User: My starting design is a 93-residue minibinder against the NAC domain of Arabidopsis thaliana NAC domain-containing protein 68. How does it sit?

Target: GLIGYRFSPTGEEVINHYLKNKLLGKYWLVDEAISEINILSHKPSKDLPKLARIQSEDLEWYFFSPIEYTNPNKMKMKRTTGSGFWKPTGVDREIRDKRGNGVVIGIKKTLVYHEGKSPHGVRTPWVMHEYHITCLPHHKRKYVVCQVKYK

Starting design: DEAKVDAHADLLLRKSGLAGASRRLRRRVRRALRRIQRAFNRTDANPDDDDEIARQVRRIYREARRVIRLLGGNRNDYLIFFLEATTVFSADD

Folding the sequences together gives this model.
């Protein structure tokens, strides 16, 4: 087999290859690697490992997920699931193009899954890096990539 | 482009424990990778032709499976190789 190969795209590859091609309609370049789900419709421990296109012994899985808003007019993202919520943690990180002047092409957000009712949930070992493209107009930013890990 | 094909073929052979592969096996892997590159190029050349894109995507899948079979790989190796091919041989590179 292909020993030592792991699906481990850099943040720049997530933005420039996976998100950009998905949002530009070139699904054939990306859909076989990263499945599309609604991340908020699933309990991480029960559902997410089974839904990933590439199965991983490294306890991490990748998904395209549509952006959902609590209020579309304010563009405030929904973070709640049926039994818990994803809580943002830490500082958002800029993702820069490796070519040219290092222009910002996206943002990496980090979230931790909590069970129970926001804001009083119980922290779990489930962590998500959420990748947002910023180098396209807002109306074309229909998806994020969710890199889900069990720590 | 030809250097990308050769580099990718050599990497795949090394990762599969086949660094000493015969000239025939190396040629077969390289030939399949060149077909993949040409198929990707055709999708970019004909971006509004859904039927042509579908034909080329089926060809890419077929050739990817052939390479993985030649290397003794499995289903996960096939998916990873397909991803490598989309990033290595895409005309957007």
């Amino acid at each position: 087999g292909l020993i030592g190969y792991r699906f481990s795209p850099t943040g720049e590859e997530v933005i420039n290859h996976y998100l950009k091609n998905k949002l530009l309609g070139k699904y054939w370049l990306v859909d076989e690697a990263i499945s599309e789900i609604n991340i908020l419709s699933h309990k991480p421990s029960k559902d997410l490992p089974k839904l990933a296109r590439i199965q991983s012994e490294d306890l991490e899985w990748y998904f395209f997920s549509p952006i959902e808003y609590t209020n579309p007019n304010k563009m405030k993202m929904k973070r709640t699931t049926g039994s818990g919520f994803w809580k943002p943690t830490g500082v958002d990180r800029e993702i820069r193009d490796k070519r040219g002047n290092g222009v910002v092409i996206g943002i990496k957000k980090t979230l931790v899954y909590h069970e129970g009712k926001s804001p009083h949930g119980v922290r779990t070992p489930w962590v998500m890096h959420e990748y947002h493209i910023t180098c396209l107009p807002h109306h074309k930013r229909k998806y994020v990539v969710c890199q889900v890990k069990y720590k | 482009d030809e250097a990308k094909v050769d580099a990718h073929a050599d990497l795949l052979l090394r990762k599969s424990g086949l660094a000493g592969a015969s000239r025939r096996l190396r040629r077969r892997v390289r030939r399949a990778l060149r077909r993949i590159q040409r198929a990707f190029n055709r999708t970019d050349a004909n971006p509004d032709d859904d039927d042509e894109i579908a034909r080329q995507v089926r060809r890419i899948y077929r050739e990817a499976r052939r390479v993985i079979r030649l290397l003794g790989g499995n289903r996960n190796d096939y998916l990873i190789f397909f991803l490598e091919a989309t990033t290595v041989f895409s005309a957007d590179d």

Advisor: It finds no reliable position on the target, so none of its residues has contacts to trust. All structures and binding effects here are computed, not measured.

User: Every swap is in the binder and is made on the running best, initially this design. What do Ser16 to Ala in helix 1 and Asp77 to Pro in helix 4 do to binding?

Advisor: They weaken predicted binding, and the placement stays uncertain. Proline lacks a backbone NH and may disturb helix 4.

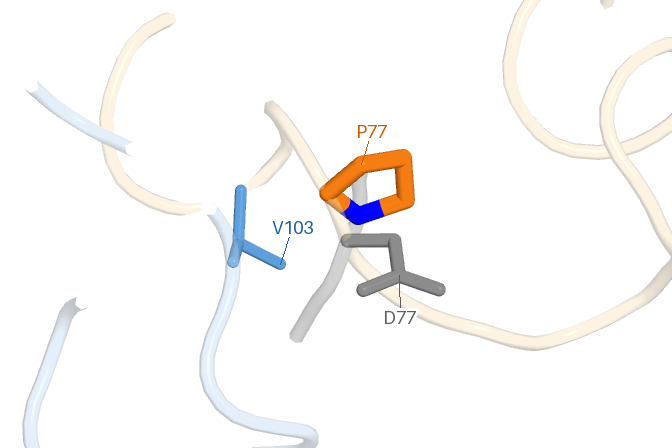
Asp77 to Pro near target Val103, with the old binder overlaid on the new pose (old side chain gray, new orange, target blue). Each close-up shows one of several predicted models, with close polar atoms joined by dashes; the discussion ignores those that don't recur across predictions.

User: Is binding impaired by Lys15 to Trp in helix 1 with Gly73 to Phe in a loop?

Advisor: No, it's predicted to stay about the same. The added aromatic rings bring no settled interface.

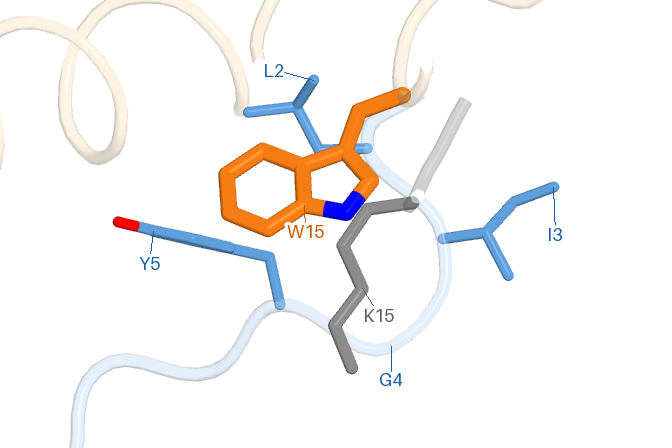
Lys15 to Trp beside target Leu2, Ile3, Gly4 and Tyr5.

User: State whether Lys15 to Ser, with Thr87 to Tyr in helix 4, is favourable or unfavourable.

Advisor: Unfavourable, by prediction. There are no dependable contacts to explain why.

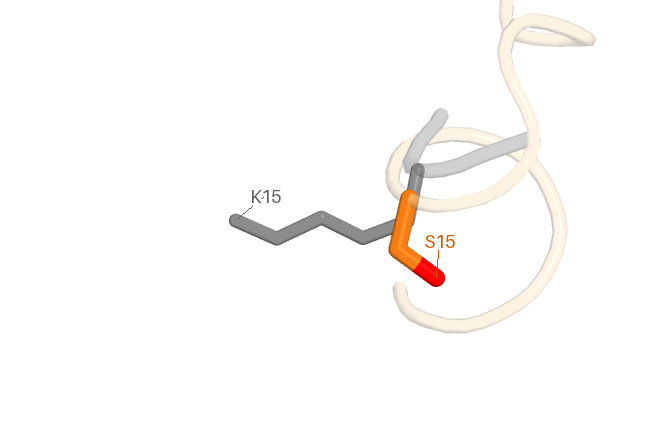
Lys15 to Ser, with the old binder overlaid on the new pose and no target residue nearby.

User: Identify the impact of Leu11 to Asp in helix 1 with Gly73 to Ser.

Advisor: Computed binding strength decreases, with docking still unresolved. Aspartate suits helices less well than leucine, which may contribute.

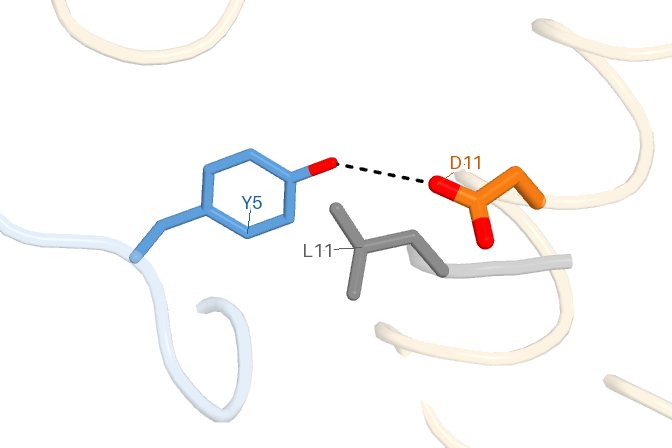
Leu11 to Asp beside target Tyr5.

User: What do Asp77 to Ser and Thr87 to Asn do?

Advisor: They weaken modelled binding. Both positions stay polar, and without a defined interface the cause is unclear.

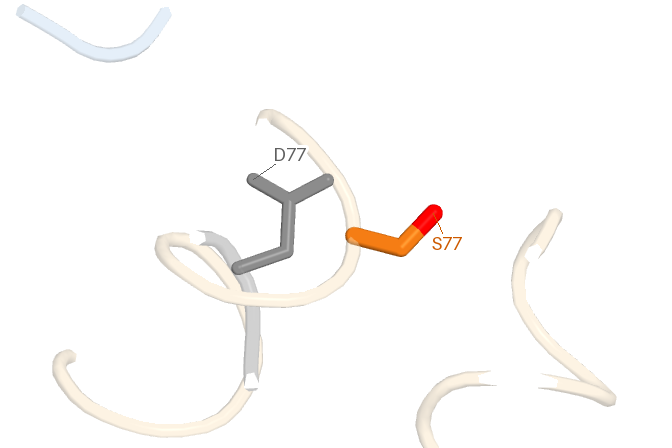
Asp77 to Ser, with the old binder overlaid on the new pose and no target residue in range.

User: Is binding impaired by Thr43 to Val in helix 2 with Ile80 to Lys in helix 4?

Advisor: No, the prediction barely moves. A binder that still has no clear site may have little to lose.

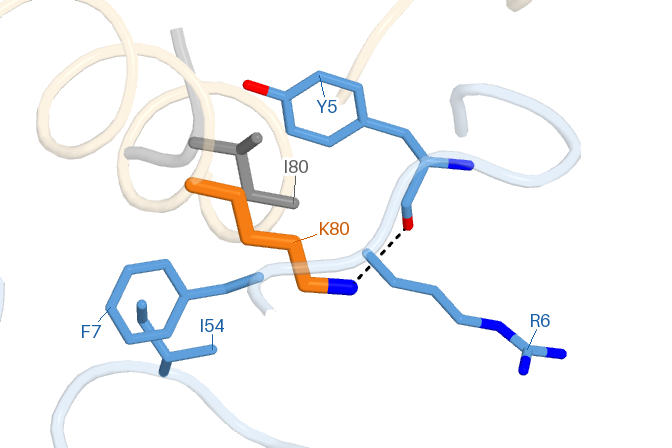
Ile80 to Lys among target Tyr5, Arg6, Phe7 and Ile54.

User: Are Asp77 to Thr and Thr86 to Asn, both in helix 4, favourable or unfavourable?

Advisor: Neither; the pair looks neutral in the prediction. These polar exchanges leave the placement unsettled.

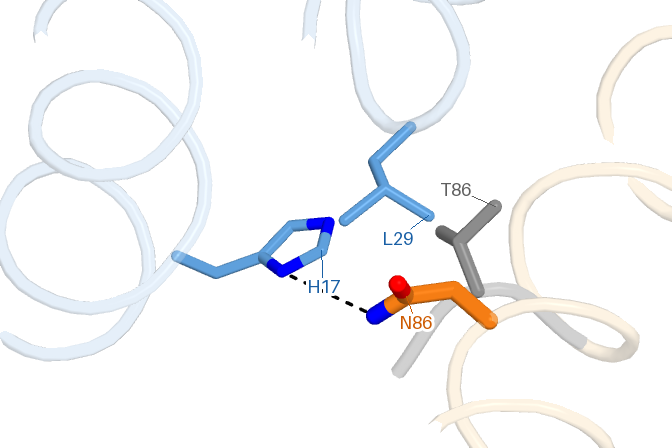
Thr86 to Asn beside target His17 and Leu29.

User: Identify the impact of Ser16 to His, with Phe82 to Trp in helix 4.

Advisor: Predicted binding strength probably decreases. Both side chains grow, but no reliable contacts show whether bulk matters. The start remains the running best.

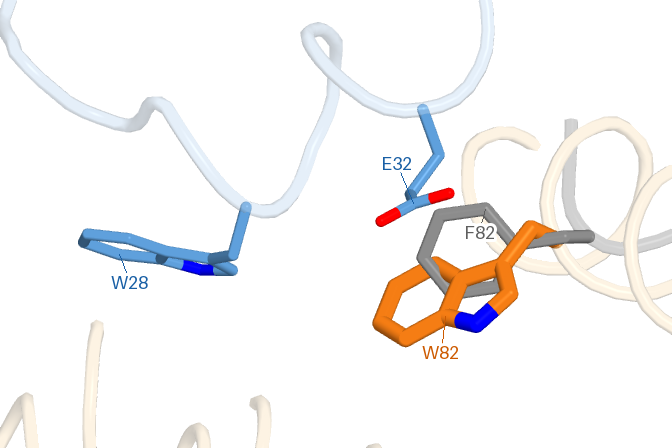
Phe82 to Trp beside target Trp28 and Glu32.

User: What do Ser16 to Ala and Phe82 to Leu do?

Advisor: They greatly strengthen predicted binding, and this design becomes the running best. It now has a defined position, with Leu82 against target Glu32 and Ala16 grazing target Leu2. Leucine may fit where the larger phenylalanine and tryptophan cannot, while alanine may steady helix 1. Neither swap is tested alone, so the credit belongs to the pair.

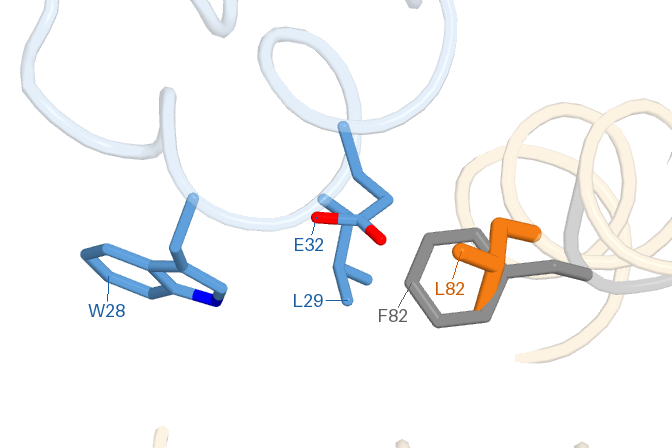
Phe82 to Leu beside target Trp28, Leu29 and Glu32.

User: Is binding impaired by Asp77 to Pro with Thr86 to Ile?

Advisor: Asp77 rests against target Gly1, Leu2 and Tyr5, hydrogen-bonding to that leucine's backbone. Thr86 touches target Leu29, and its backbone hydrogen-bonds to target His17. Yes, predicted binding is severely impaired, and the binder loses its defined position. Proline cannot reproduce aspartate's hydrogen bond and may distort helix 4, though this design doesn't separate the swaps.

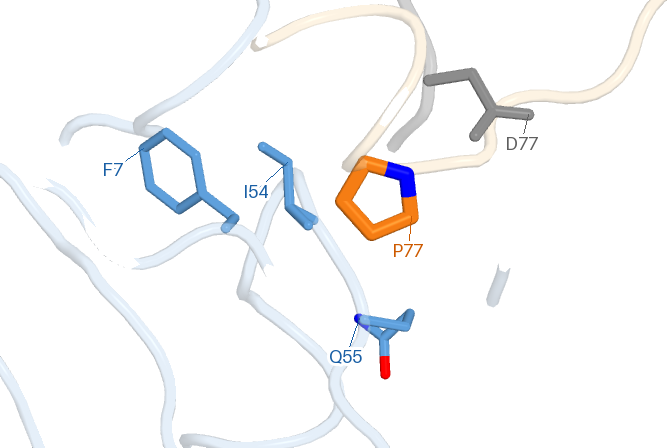
Asp77 to Pro near target Phe7, Ile54 and Gln55, with the old binder overlaid on the new pose.

User: State whether Val57 to Tyr with Asp92 to Tyr is favourable or unfavourable.

Advisor: Val57, in helix 3, touches target Trp28, while loop residue Asp92 forms a salt bridge with target Arg99. The pair is predicted to be unfavourable. Tyr57 keeps the tryptophan contact, but Tyr92 instead meets target His17 and hydrogen-bonds to target Asn21 and the Asn16 backbone. These gains may not repay the lost salt bridge and lost packing elsewhere, including binder Ile80 against target Phe7.

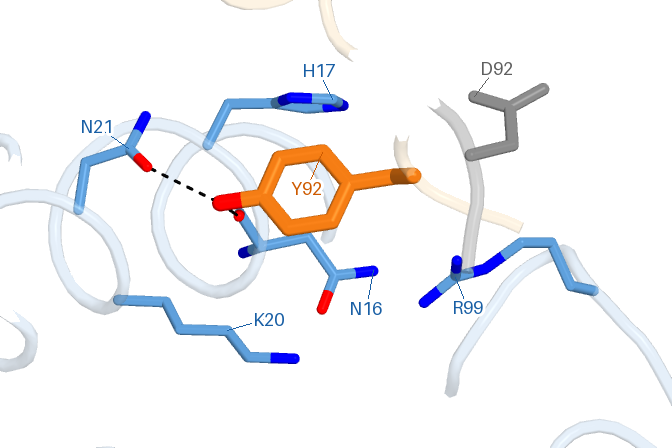
Asp92 to Tyr with target Asn16, His17, Asn21 and Arg99.

User: Identify the impact of Lys15 to Tyr with Ile80 to Gln.

Advisor: Lys15 touches target Leu2 and Gly4 and hydrogen-bonds to the target backbone at Ile3 and Gly4. Ile80 nestles among target Tyr5, Arg6, Phe7 and Ile54. Computed binding strength decreases. Tyr15 meets target Tyr5 but keeps only the Ile3 bond, and Gln80 loses target Ile54. A polar amide plausibly suits that largely hydrophobic patch less well.

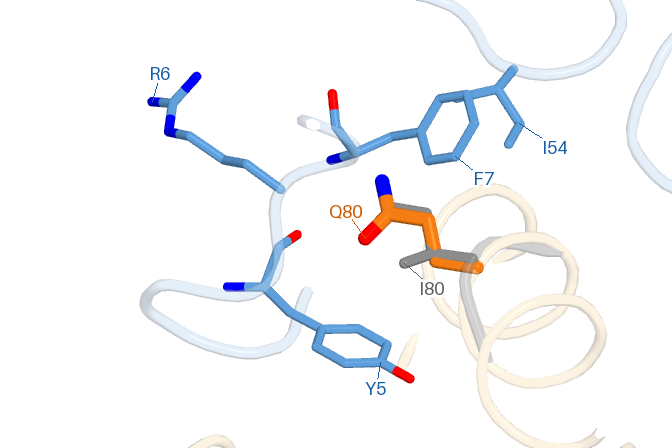
Ile80 to Gln among target Tyr5, Arg6, Phe7 and Ile54.

User: What do Lys15 to Trp and Phe40 to Met do?

Advisor: Lys15 lies along target Leu2 through Gly4, and Phe40, in helix 2, touches target Leu29. Predicted binding holds steady. Trp15 lies against target Ile3 and Gly4, keeping the backbone-to-backbone bond, which needs no particular side chain. Met40 reaches target Trp28 and Leu29, so one hydrophobic residue seems to stand in for another.

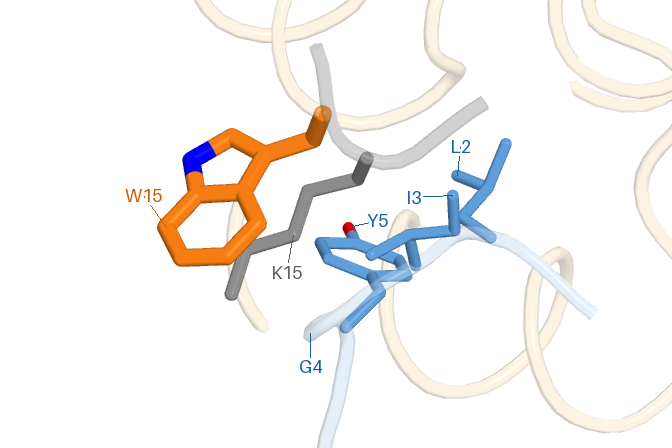
Lys15 to Trp alongside target Leu2, Ile3, Gly4 and Tyr5.

User: Is binding impaired by Phe81 to Leu with Thr86 to Gln?

Advisor: Phe81, in helix 4, only brushes target Tyr5, and Thr86 meets target His17 and Leu29. No, modelled binding is preserved. Leu81 stays peripheral, while Gln86 adds contact with target Tyr18 and a hydrogen bond to target Asn21. Those gains may be offset by helix 3 losing contacts with target Trp28.

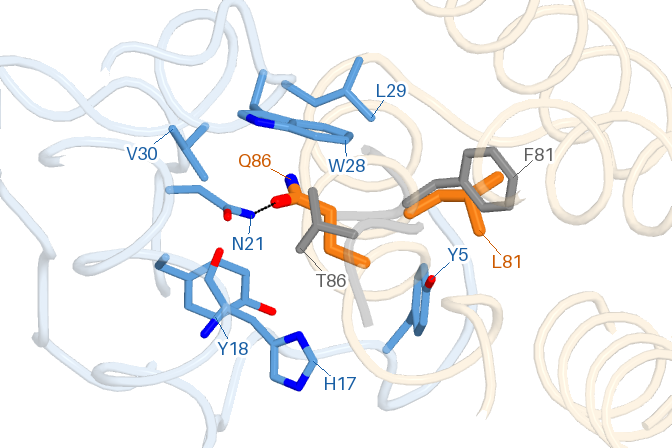
Thr86 to Gln and Phe81 to Leu with target Tyr5, His17, Tyr18, Asn21 and Leu29.

User: Are Asp77 to His and Glu84 to Gln favourable or unfavourable?

Advisor: Asp77 holds the target's N-terminal stretch, and Glu84, further along helix 4, touches and hydrogen-bonds to target Tyr5. The pair looks neutral in the prediction. His77 still touches target Leu2 and Tyr5 without its hydrogen bond, and Gln84 keeps both interactions. Neither negative charge seems essential, and any harm from Pro77 more likely concerns backbone shape than that missing bond.

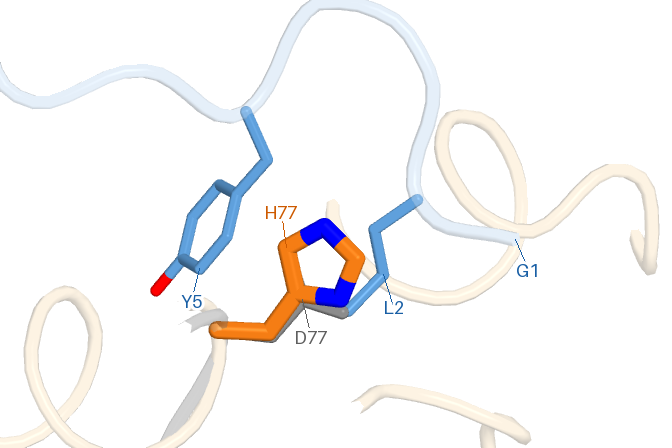
Asp77 to His beside target Gly1, Leu2 and Tyr5.

User: Identify the impact of Thr86 to Ile with Thr87 to Val.

Advisor: Both threonines meet target His17, and Thr86 also touches target Leu29. Predicted binding strength increases greatly, so these swaps join Ala16 and Leu82 in the running best. Ile86 presses against target His17, Tyr18 and Leu29, and Val87 against target Glu13, His17 and Tyr18. Both keep threonine's branched shape without its hydroxyl, probably making burial easier. Ile86's presence here also points to proline as the problem in their earlier pairing.

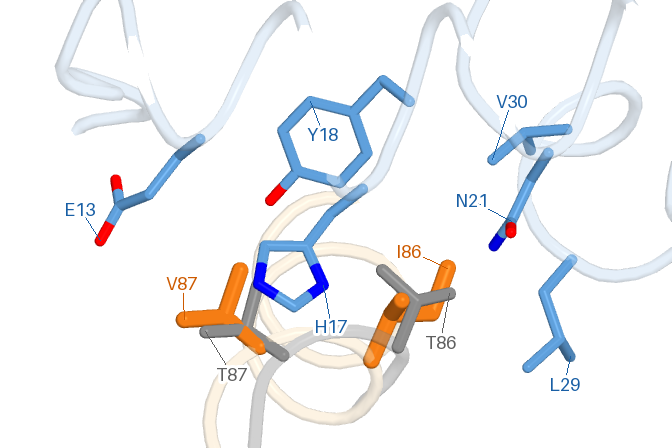
Thr86 to Ile and Thr87 to Val with target Glu13, His17, Tyr18 and Leu29.

User: What do Ala16 to Met and Asp77 to Gln do?

Advisor: Ala16 just reaches target Leu2, and Asp77 contacts target Gly1, Leu2 and Tyr5. Nothing notable happens to computed binding. Met16 covers target Gly1 and Leu2, and Gln77 keeps the hydrogen bond to that leucine's backbone. Binder Lys15 loses its bonds to the target backbone, perhaps cancelling the extra packing.

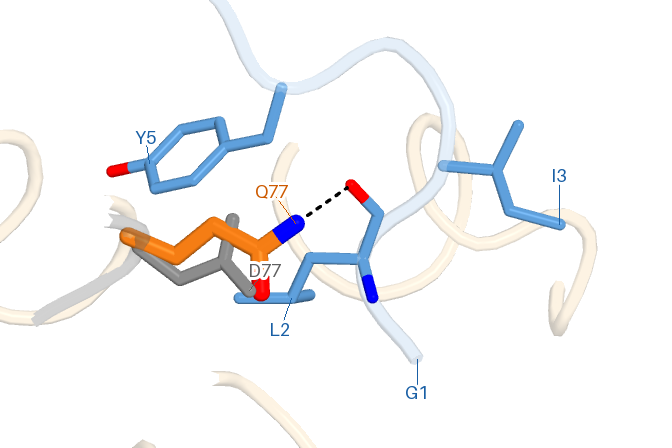
Asp77 to Gln beside target Gly1, Leu2, Ile3 and Tyr5.

User: Is binding impaired by Leu11 to Tyr with Tyr61 to Lys?

Advisor: Leu11 has no lasting target contact. Tyr61, in helix 3, touches target Leu29 and Glu32 and hydrogen-bonds to that leucine's backbone. Predicted binding is enhanced, making this the running best. Tyr11 reaches target Tyr5, while Lys61 keeps both neighbours and trades the hydrogen bond for a salt bridge with target Glu32. Binder Tyr78 now hydrogen-bonds to that glutamate too. Aromatic packing and charge pairing may both help.

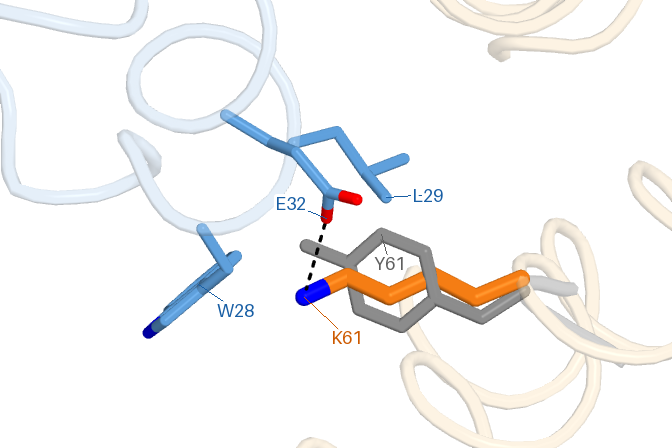
Tyr61 to Lys beside target Trp28, Leu29 and Glu32.

User: Which design is best overall?

Advisor: This last one, predicted to bind far better than the start, with a confidently modelled interface. It carries Leu11 to Tyr, Ser16 to Ala, Tyr61 to Lys, Phe82 to Leu, Thr86 to Ile and Thr87 to Val.

Final design: DEAKVDAHADYLLRKAGLAGASRRLRRRVRRALRRIQRAFNRTDANPDDDDEIARQVRRIKREARRVIRLLGGNRNDYLIFLLEAIVVFSADD

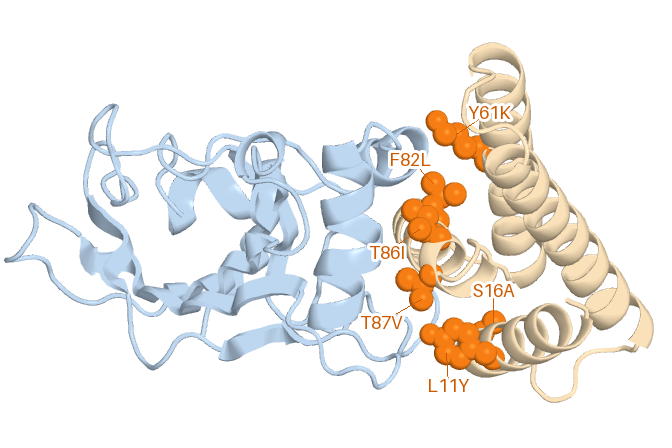
The final complex, with the target pale blue, the binder pale orange and side chains that differ from the start as orange spheres.

User: What does this target want from a binder?

Advisor: The predictions favour a hydrophobic face on helix 4. Binder Leu79, Ile80 and Leu83 cover a patch including target Phe7, Ala33 and Ile54. Beside them, the preferred designs have a modestly sized leucine at 82 and branched, nonpolar residues at 86 and 87, facing target His17, Tyr18 and Leu29.

Around that core, they favour Tyr11 and Ala16 against target Tyr5 and Leu2, hydrophobic cover for target Trp28 and Leu29, and a positive charge at 61 for target Glu32. Swaps come in pairs, so each individual preference is an inference.

Binder position 77 tolerates histidine or glutamine in the pairings tried. The predictions argue against proline there and, more tentatively, against large aromatics at 82, a polar residue at 80, and giving up Asp92's salt bridge to target Arg99.